# Reading an antibody interface with a DUF3014 protein

The target is a DUF3014 domain-containing protein from Idiomarinaceae, possibly a single domain of it, and the binder is an antibody Fv.

Target sequence: MQSENMLRKFVVFVDNMARGEVVREAAVINGPQSRFIVQQIDGQIYVDERSYSRYNDIVSWFYEMDTDILVSQYERFQPLFEEAFGEIKEPGMNFEERVLDAIAILLDTPEPRGLLALSDEEVMYTYADPELENLPAAQKQMLRIGPDNRALVKSKLREIRQRLQQ

Starting design: VH: QVQLVQSGAEVKKPGSSVKVSCKASGDTDSFNASSWVRQAPGQGLEWMGGIIPQSGTANYAPKFQDTVTITADKSTNTVYMEMRSLRSEDTAVYYCASPGEEYPTIFSFDPWGQGTLVTVSS VL: QSALTQPASVSGSPGQSITISCTGTSSGGGKIYLVSWYQQHPGKAPKLMIFDVSERPSGVSNRFSGSKSGNTASLTISGLQVEDEADYYCSSFANNEKTVVFGGGTKLTVL

Predicted starting complex, target first:
Amino acid sequence: MQSENMLRKFVVFVDNMARGEVVREAAVINGPQSRFIVQQIDGQIYVDERSYSRYNDIVSWFYEMDTDILVSQYERFQPLFEEAFGEIKEPGMNFEERVLDAIAILLDTPEPRGLLALSDEEVMYTYADPELENLPAAQKQMLRIGPDNRALVKSKLREIRQRLQQ
Amino acid sequence: QVQLVQSGAEVKKPGSSVKVSCKASGDTDSFNASSWVRQAPGQGLEWMGGIIPQSGTANYAPKFQDTVTITADKSTNTVYMEMRSLRSEDTAVYYCASPGEEYPTIFSFDPWGQGTLVTVSS
Amino acid sequence: QSALTQPASVSGSPGQSITISCTGTSSGGGKIYLVSWYQQHPGKAPKLMIFDVSERPSGVSNRFSGSKSGNTASLTISGLQVEDEADYYCSSFANNEKTVVFGGGTKLTVL
Repeated sequence: MQSENMLRKFVVFVDNMARGEVVREAAVINGPQSRFIVQQIDGQIYVDERSYSRYNDIVSWFYEMDTDILVSQYERFQPLFEEAFGEIKEPGMNFEERVLDAIAILLDTPEPRGLLALSDEEVMYTYADPELENLPAAQKQMLRIGPDNRALVKSKLREIRQRLQQ
Repeated sequence: QVQLVQSGAEVKKPGSSVKVSCKASGDTDSFNASSWVRQAPGQGLEWMGGIIPQSGTANYAPKFQDTVTITADKSTNTVYMEMRSLRSEDTAVYYCASPGEEYPTIFSFDPWGQGTLVTVSS
Repeated sequence: QSALTQPASVSGSPGQSITISCTGTSSGGGKIYLVSWYQQHPGKAPKLMIFDVSERPSGVSNRFSGSKSGNTASLTISGLQVEDEADYYCSSFANNEKTVVFGGGTKLTVL
């Protein structure tokens, strides 16, 4: 019962991520609790690097997971994932392709140069560059963790993809 | 492409200081981080610290925290490394380096400056 | 000295393959992050050969490959050429401190 709920959450999360969306109710791991921090340089608002550091522990934990163990556990439970995916989507759709699609979307996140400029014209801060602000939610989350943490996440995702495609 | 050109060789006495410059040219919009790495004669590479020129935020390896100051002048795309209280064991080639265009982080260094030999007379 | 351990030297003949290892020895289980490899010829600045364990920059020959197993990264050079004779350094990233550590270096001799 509890493990069946976790399987469904994982399947829903991956399926939405493959479309560039983040469904926080389906997330297995809680987000950071500390506040988002900005800085001003010559009158322009930018993301402060202290906003990125609140992700350091979660990202290091993910990066340090053993990829062979992770993929072998995925493969062990793969029939259950496929069954749960079939209940949510039409039968015969390949869940592993959705996993690879989700990885591809995250790996395709842009690497913007320099500090990220923000606009405060809305209730919440937005990226001043509309090409960044209009990115899918999944890719904007990859921007929010900062360039160093993004590199760690992308590195682990490439390891997972390589291992899956063996 | 970014090119990094460093100031010329220097000869210093023990107890003095040195300030080495590193000027970026070419696609300077890609010059968003810089690191300093030294190499004593016959020795390996040693990371000293880095800076984000846009914010002026610098960080240092623990060994250099008390003797090295890294600064930037964004208007001229130039980074400076100043080392104080020089000793003869500080004789080395000092390199500046920048992250590659594909990774705007301090993890990897491409390009490198040509290096600056600093000799501290015994 | 260094938190990353490399062999002091390796050698091979032209056309052979060789592997240079880089093992983390830092506290916290000696974890290595985002390993890069640099080639340095005498009197020259280092050149980036591999980043993020296995990625090659544009313009680097596919004879150079990188891998990781556990806490050890490896640089493999296949089809050795005389110009591959150089010093090779690995580097690793410490995420919480935002610092970089280099290995002690490996001298490659091509006989």

Numbering is sequential along each chain and follows no antibody scheme. Binder residues are marked VH or VL, and all others belong to the target. Every structure and change in binding here is computed, not measured.

VL lies mainly against the target's helices. VL Y33 hydrogen-bonds to E64 and rests against Y63 and L152, while VL L34 covers A151 and L152 and makes a backbone hydrogen bond to Y63. Salt bridges join VL D52 and VL E55 to R158, VL K68 to E159, and VL K98 to D148. VH reaches a target loop, where VH D27 pairs with R113 and VH Q54 hydrogen-bonds to the L115 backbone.

Each mutant is built on, and compared with, the best design so far, called the reference.

## CDR-H2, CDR-H3 and the light-chain loops

VH I52->F + VH Q54->W + VL Y33->R appears, in the prediction, to impair binding severely. No reliable pose emerges, so only the old contacts offer clues. Arginine cannot reproduce the flat ring that VL Y33 lays against Y63 and L152, and two new aromatics may crowd the space near L115.

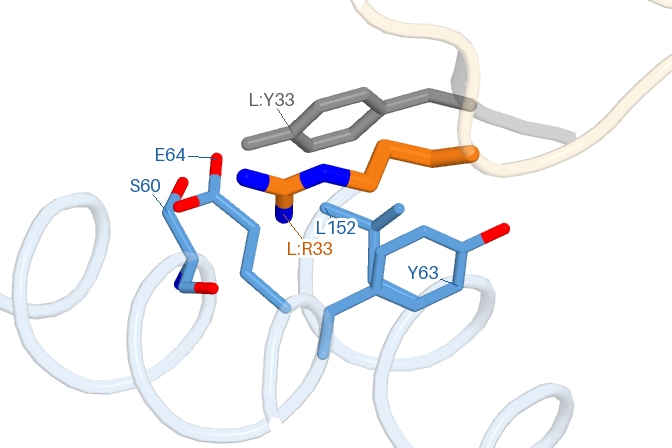
VL Y33->R, laid onto the reference pose near target S60, Y63, E64 and L152, with the old side chain gray, the new one orange and target residues blue. Only one of the repeated predictions is pictured each time, with dashes for its possible hydrogen bonds; a bond that most other predictions lack is treated as absent in the text.

Under VH P104->T + VL N96->L, the interface is predicted to become neither stronger nor weaker. Threonine keeps proline's contact with E111, and leucine settles against N56 and D57, which the asparagine only grazed. A nonpolar group may gain little from such polar neighbors. The reference stays.

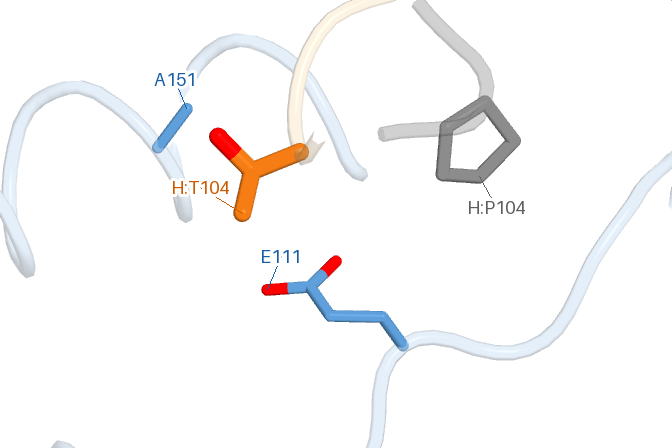
VH P104->T near target E111 and A151, with the old binder laid onto the new pose.

For the VH I52->L + VH F107->L + VL K31->D variant, modelled binding deteriorates. The Fv adopts a different pose: VH L52 meets D120, M124 and Y125, and VH L107 meets M124, whereas the phenylalanine lay against D148. VL K31 touched E64, but the aspartate finds no steady partner, plausibly because like charges repel.

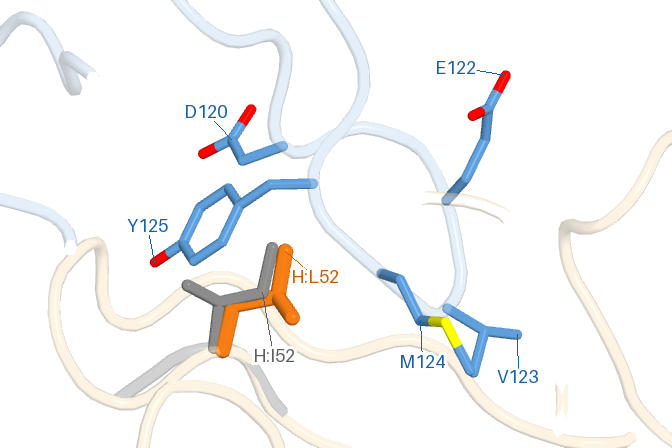
VH I52->L near target D120, E122, V123, M124 and Y125, with the old binder laid onto the new pose.

With VH S30->G + VL L34->N in place, predicted binding is far weaker than for the reference, and the Fv cannot be placed with confidence. VH S30 only brushed R113, so suspicion falls on putting a polar amide against nonpolar A151 and L152. Glycine could also loosen CDR-H1.

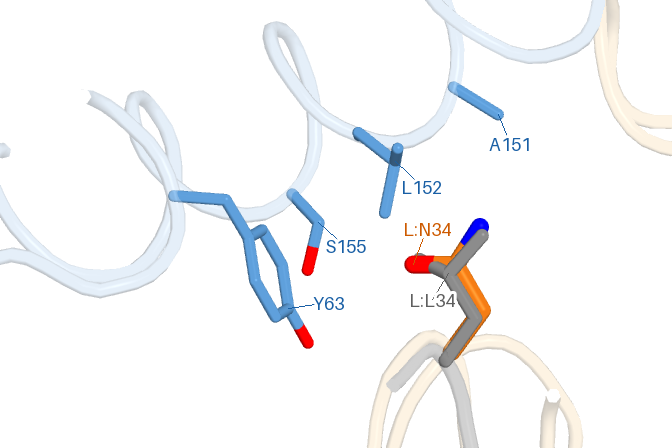
VL L34->N, laid onto the reference pose near target Y63, A151, L152 and S155.

Following VH Q54->R + VL L34->P + VL N95->I, the complex shows greatly impaired computed binding, with no dependable pose. Each mutation alters a hydrogen-bonding residue: VH Q54 bonded to L115, VL L34 to Y63 and VL N95 to N149. Proline lacks a backbone NH and restricts loop shape, making it a plausible culprit, though its effect is not isolated.

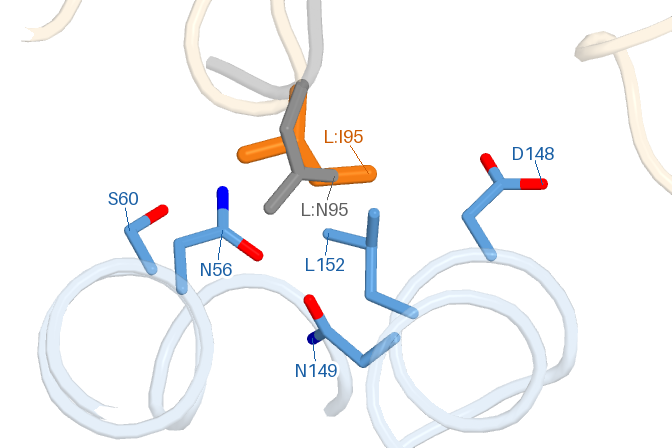
VL N95->I near target N56, S60, D148, N149 and L152.

Following VH S30->R + VH S55->D + VL L34->N, the binder is expected to bind much less tightly, and its pose is unresolved. The serines had only marginal contacts, VH S30 with R113 and VH S55 with Q39, I41 and L115. Seeing VL L34->N fare badly with different companions strengthens the inference that this site needs a nonpolar side chain.

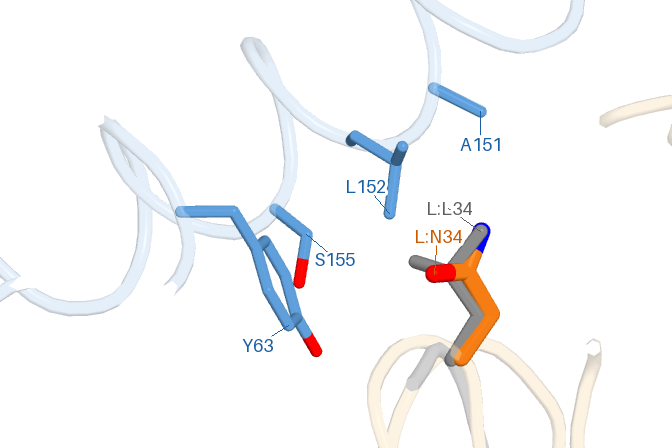
VL L34->N, laid onto the reference pose beside target Y63, A151, L152 and S155.

## Around target L152 and R113

VH E101->V + VL N95->L appears to improve predicted binding. VH E101 had no steady contact, whereas valine rests against R113, whose long side chain offers some nonpolar surface. VL L95 gives up the hydrogen bond to N149 but stays against L152 and reaches N56. Nearby, VL Y33 gains a hydrogen bond to S60 and VL N96 gains one to N56. Closer packing may explain the gain, though neither mutation can take sole credit. Both carry forward into the new reference.

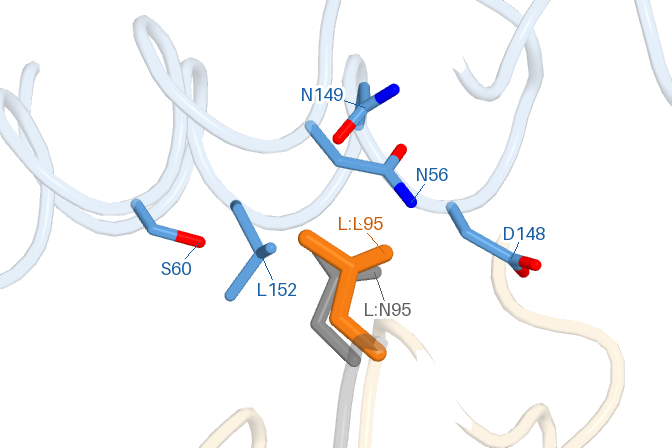
VL N95->L among target N56, S60, D148, N149 and L152.

Under VL L34->F + VL F93->Y + VL L95->M, the modelled interface becomes much weaker. VL F34 keeps the backbone bond to Y63 and the contact with A151, but loses L152. VL Y93 shifts from D148 to L152, and VL M95 lies against S60 and L152. Despite some new packing elsewhere, VL Y33 loses its bond to S60 and VL E55 its salt bridge to R158. Hydrophobicity alone seems insufficient here; shape probably matters too.

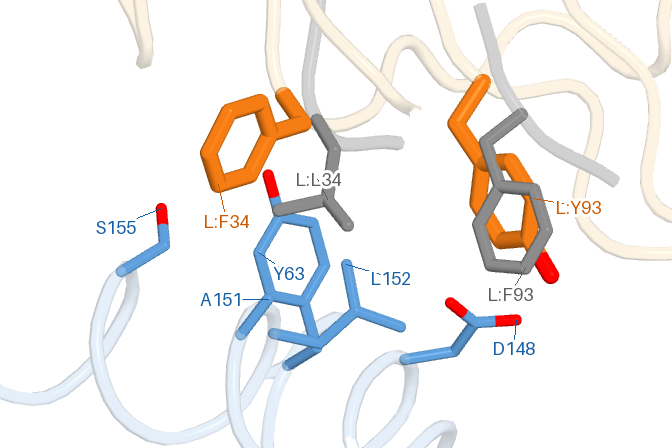
VL L34->F and VL F93->Y near target Y63, D148, A151, L152 and S155.

For the VH D29->S + VH N32->H + VH G100->Y variant, binding probably improves, according to the prediction. Serine hydrogen-bonds to R113, which the aspartate only skimmed despite its complementary charge. Histidine stays against R113, a reasonable partner for a ring, but loses G114. VH position 100 has no steady target contact before or after, so any contribution is probably indirect. VL D52 also gains packing with S155. All three mutations join the reference.

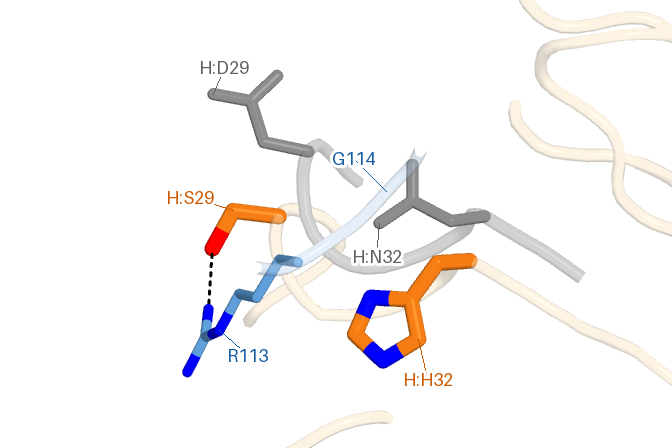
VH N32->H and VH D29->S beside target R113 and G114.

## CDR-L2, CDR-L3 and their heavy-chain neighbors

With VH Q54->L + VL K98->N in place, computed binding is weaker than for the reference. Leucine finds nonpolar company in I41, Y46 and L115, but its side chain cannot hydrogen-bond to the L115 backbone. VL K98, by now bridging both E49 and D148, gives way to a short neutral amide that scarcely reaches D148. Hydrogen bonds to R113, Y63 and N56 also disappear, and the added packing seems not to repay these losses.

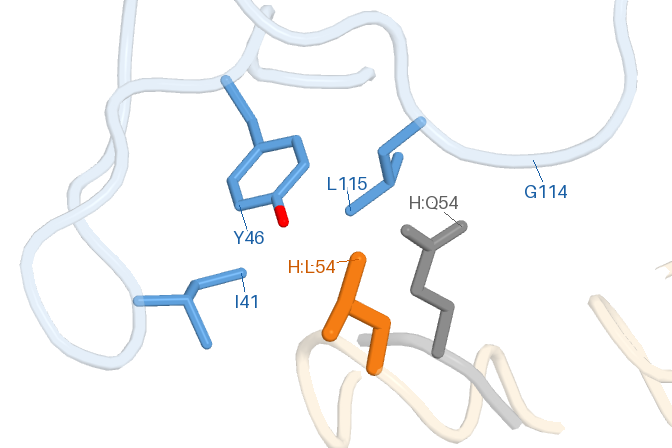
VH Q54->L near target I41, Y46, G114 and L115.

Following VH S29->K + VL D52->G + VL F93->W, the complex shows impaired binding in the model. Lysine loses the serine's bond to R113 and brings a like charge near it. Glycine removes the carboxylate that held both S155 and R158, and tryptophan meets L152 instead of D148. VH Q54 also loses its bond to L115, so there are several plausible causes.

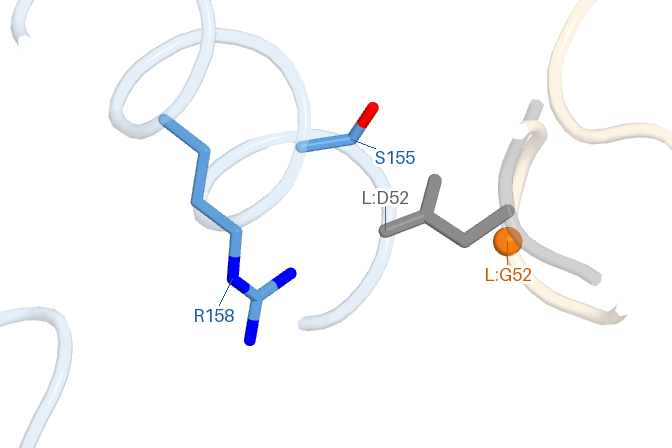
VL D52->G beside target S155 and R158.

Following VH T105->L + VL L95->S + VL N96->I, the binder is predicted to bind less tightly. VH L105 makes firmer contact with A151, but little VL S95 leaves N56 and L152 and only grazes S60. VL I96 has no steady contact. A nonpolar residue was tolerated there earlier, but the asparagine has since acquired a hydrogen bond to N56, so there is now more to lose.

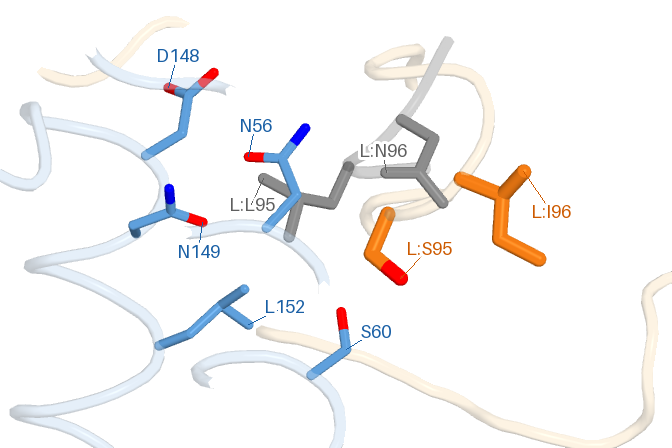
VL L95->S and VL N96->I near target N56, S60, D148, N149 and L152.

VH S55->R + VL F93->K appears to impair modelled binding severely. Arginine forms a salt bridge with E49, where serine had no firm contact at all. Yet lysine finds no steady partner, although the ring it replaces lay against acidic D148. Hydrogen bonds to R113, Y63 and S155 are lost too. A new salt bridge need not outweigh disruption across the rest of an interface.

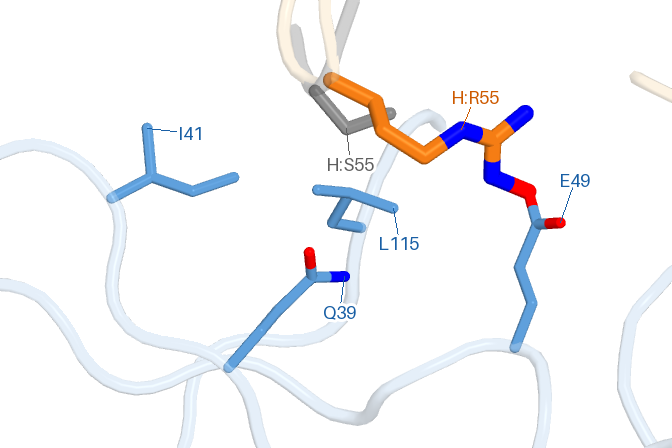
VH S55->R near target Q39, I41, E49 and L115.

## CDR-H3 and the surface around target A151

Under VH F107->I + VL V53->D + VL K98->D, the interface is expected to become far weaker, and no trustworthy pose is found. Reversing the charge of VL K98 would set an acid against E49 and D148, a likely source of repulsion. The mutant also removes the VH F107 ring, which in this reference lies against A151, and adds a charge where VL V53 lightly touched Y63.

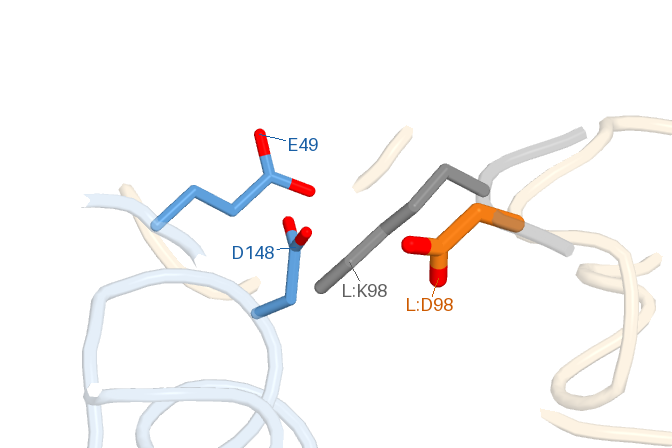
VL K98->D, laid onto the reference pose near target E49 and D148.

For the VH F107->V + VL L95->P + VL K98->P variant, predicted binding deteriorates. Valine loses A151 and only brushes D148. VL P95 keeps L152 but not N56, VL P98 forfeits the salt bridges, and VL N96 loses its hydrogen bond. Two prolines may also reshape CDR-L3, and new packing by VH I52 and VL F93 seems not to compensate.

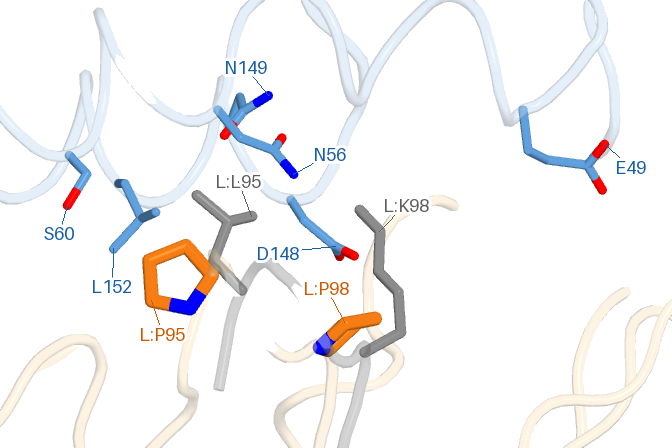
VL L95->P and VL K98->P near target E49, N56, S60, D148, N149 and L152.

With VH S30->T + VH F107->P + VL L95->Y in place, computed binding is weaker than for the reference. Threonine gains contact with R113, and tyrosine hydrogen-bonds to N56 and N149 while still touching L152. However, proline loses A151, and the hydrogen bonds from VH S29 and VL N96 vanish. The tyrosine looks well accommodated, but its own effect cannot be separated from these losses.

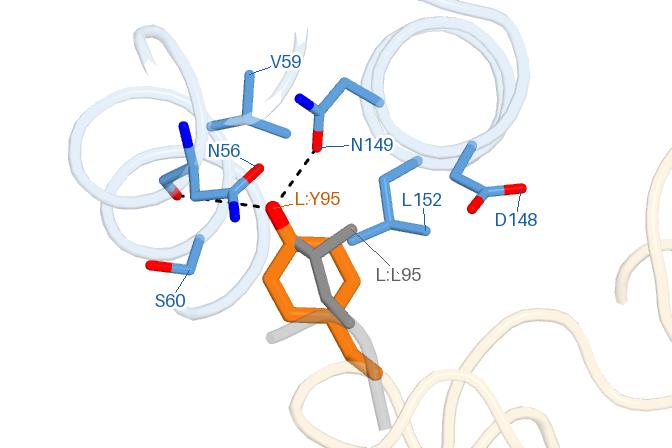
VL L95->Y among target N56, V59, S60, D148, N149 and L152.

Following VH F107->Y + VL I32->F, the complex shows essentially unchanged predicted binding. Tyrosine preserves the contact with A151, suggesting that a ring suits this position, since every non-aromatic replacement accompanied a decline. VL I32 scarcely touched Y63, and phenylalanine makes no steady contact. The VH S29 bond to R113 and the VL K31 contact with E64 drop out without evident cost. The reference stays.

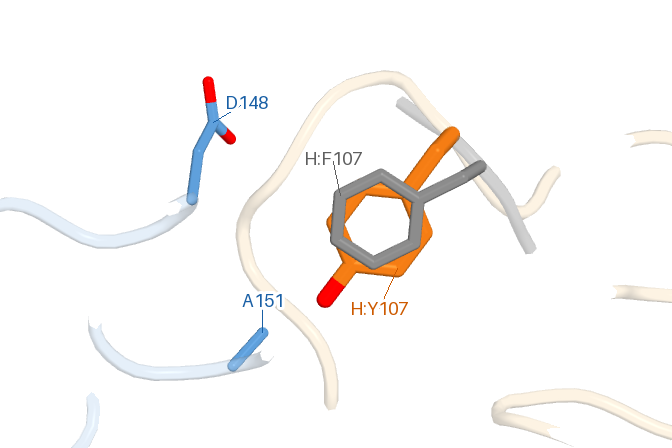
VH F107->Y beside target D148 and A151.

## The resulting design and the target's preferences

The best design carries VH D29->S + VH N32->H + VH G100->Y + VH E101->V + VL N95->L. It is predicted to bind better than the start, with moderate confidence in the modelled interface.

Final design: VH: QVQLVQSGAEVKKPGSSVKVSCKASGDTSSFHASSWVRQAPGQGLEWMGGIIPQSGTANYAPKFQDTVTITADKSTNTVYMEMRSLRSEDTAVYYCASPYVEYPTIFSFDPWGQGTLVTVSS VL: QSALTQPASVSGSPGQSITISCTGTSSGGGKIYLVSWYQQHPGKAPKLMIFDVSERPSGVSNRFSGSKSGNTASLTISGLQVEDEADYYCSSFALNEKTVVFGGGTKLTVL

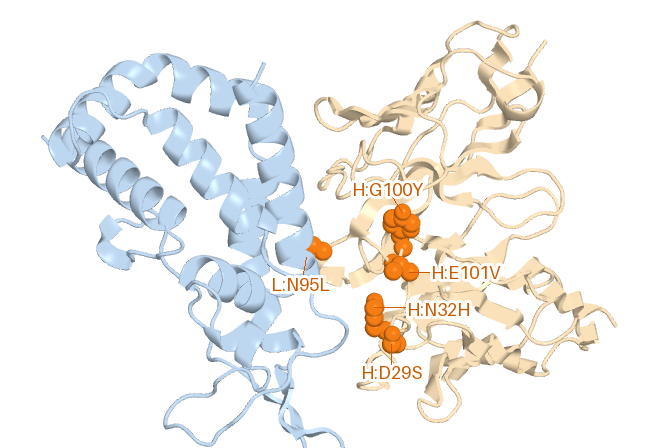
The whole final complex, with the target pale blue, the binder pale orange and side chains that differ from the start as orange spheres.

Because mutations always came in groups, preferences at single positions are inferences. The predictions favor well-fitted nonpolar cover over target Y63, A151 and L152: tyrosine at VL 33, leucine at VL 34 and VL 95, and an aromatic ring at VH 107. Phenylalanine at VL 93 suits the spot beside D148.

Around this core, they favor lysine at VL 98 for E49 and D148, aspartate at VL 52 for S155 and R158, asparagine at VL 96 for N56, and glutamine at VH 54 for the L115 backbone. Near R113, they favor serine at VH 29 and histidine at VH 32, together with VH Y100 and VH V101, although the serine's hydrogen bond appears dispensable.

They disfavor polar, bulkier or proline replacements for VL L34, loss of the VH 107 ring, and acids facing E49, E64 or D148. They also argue against gaining a contact at the expense of the surrounding hydrogen bonds and salt bridges.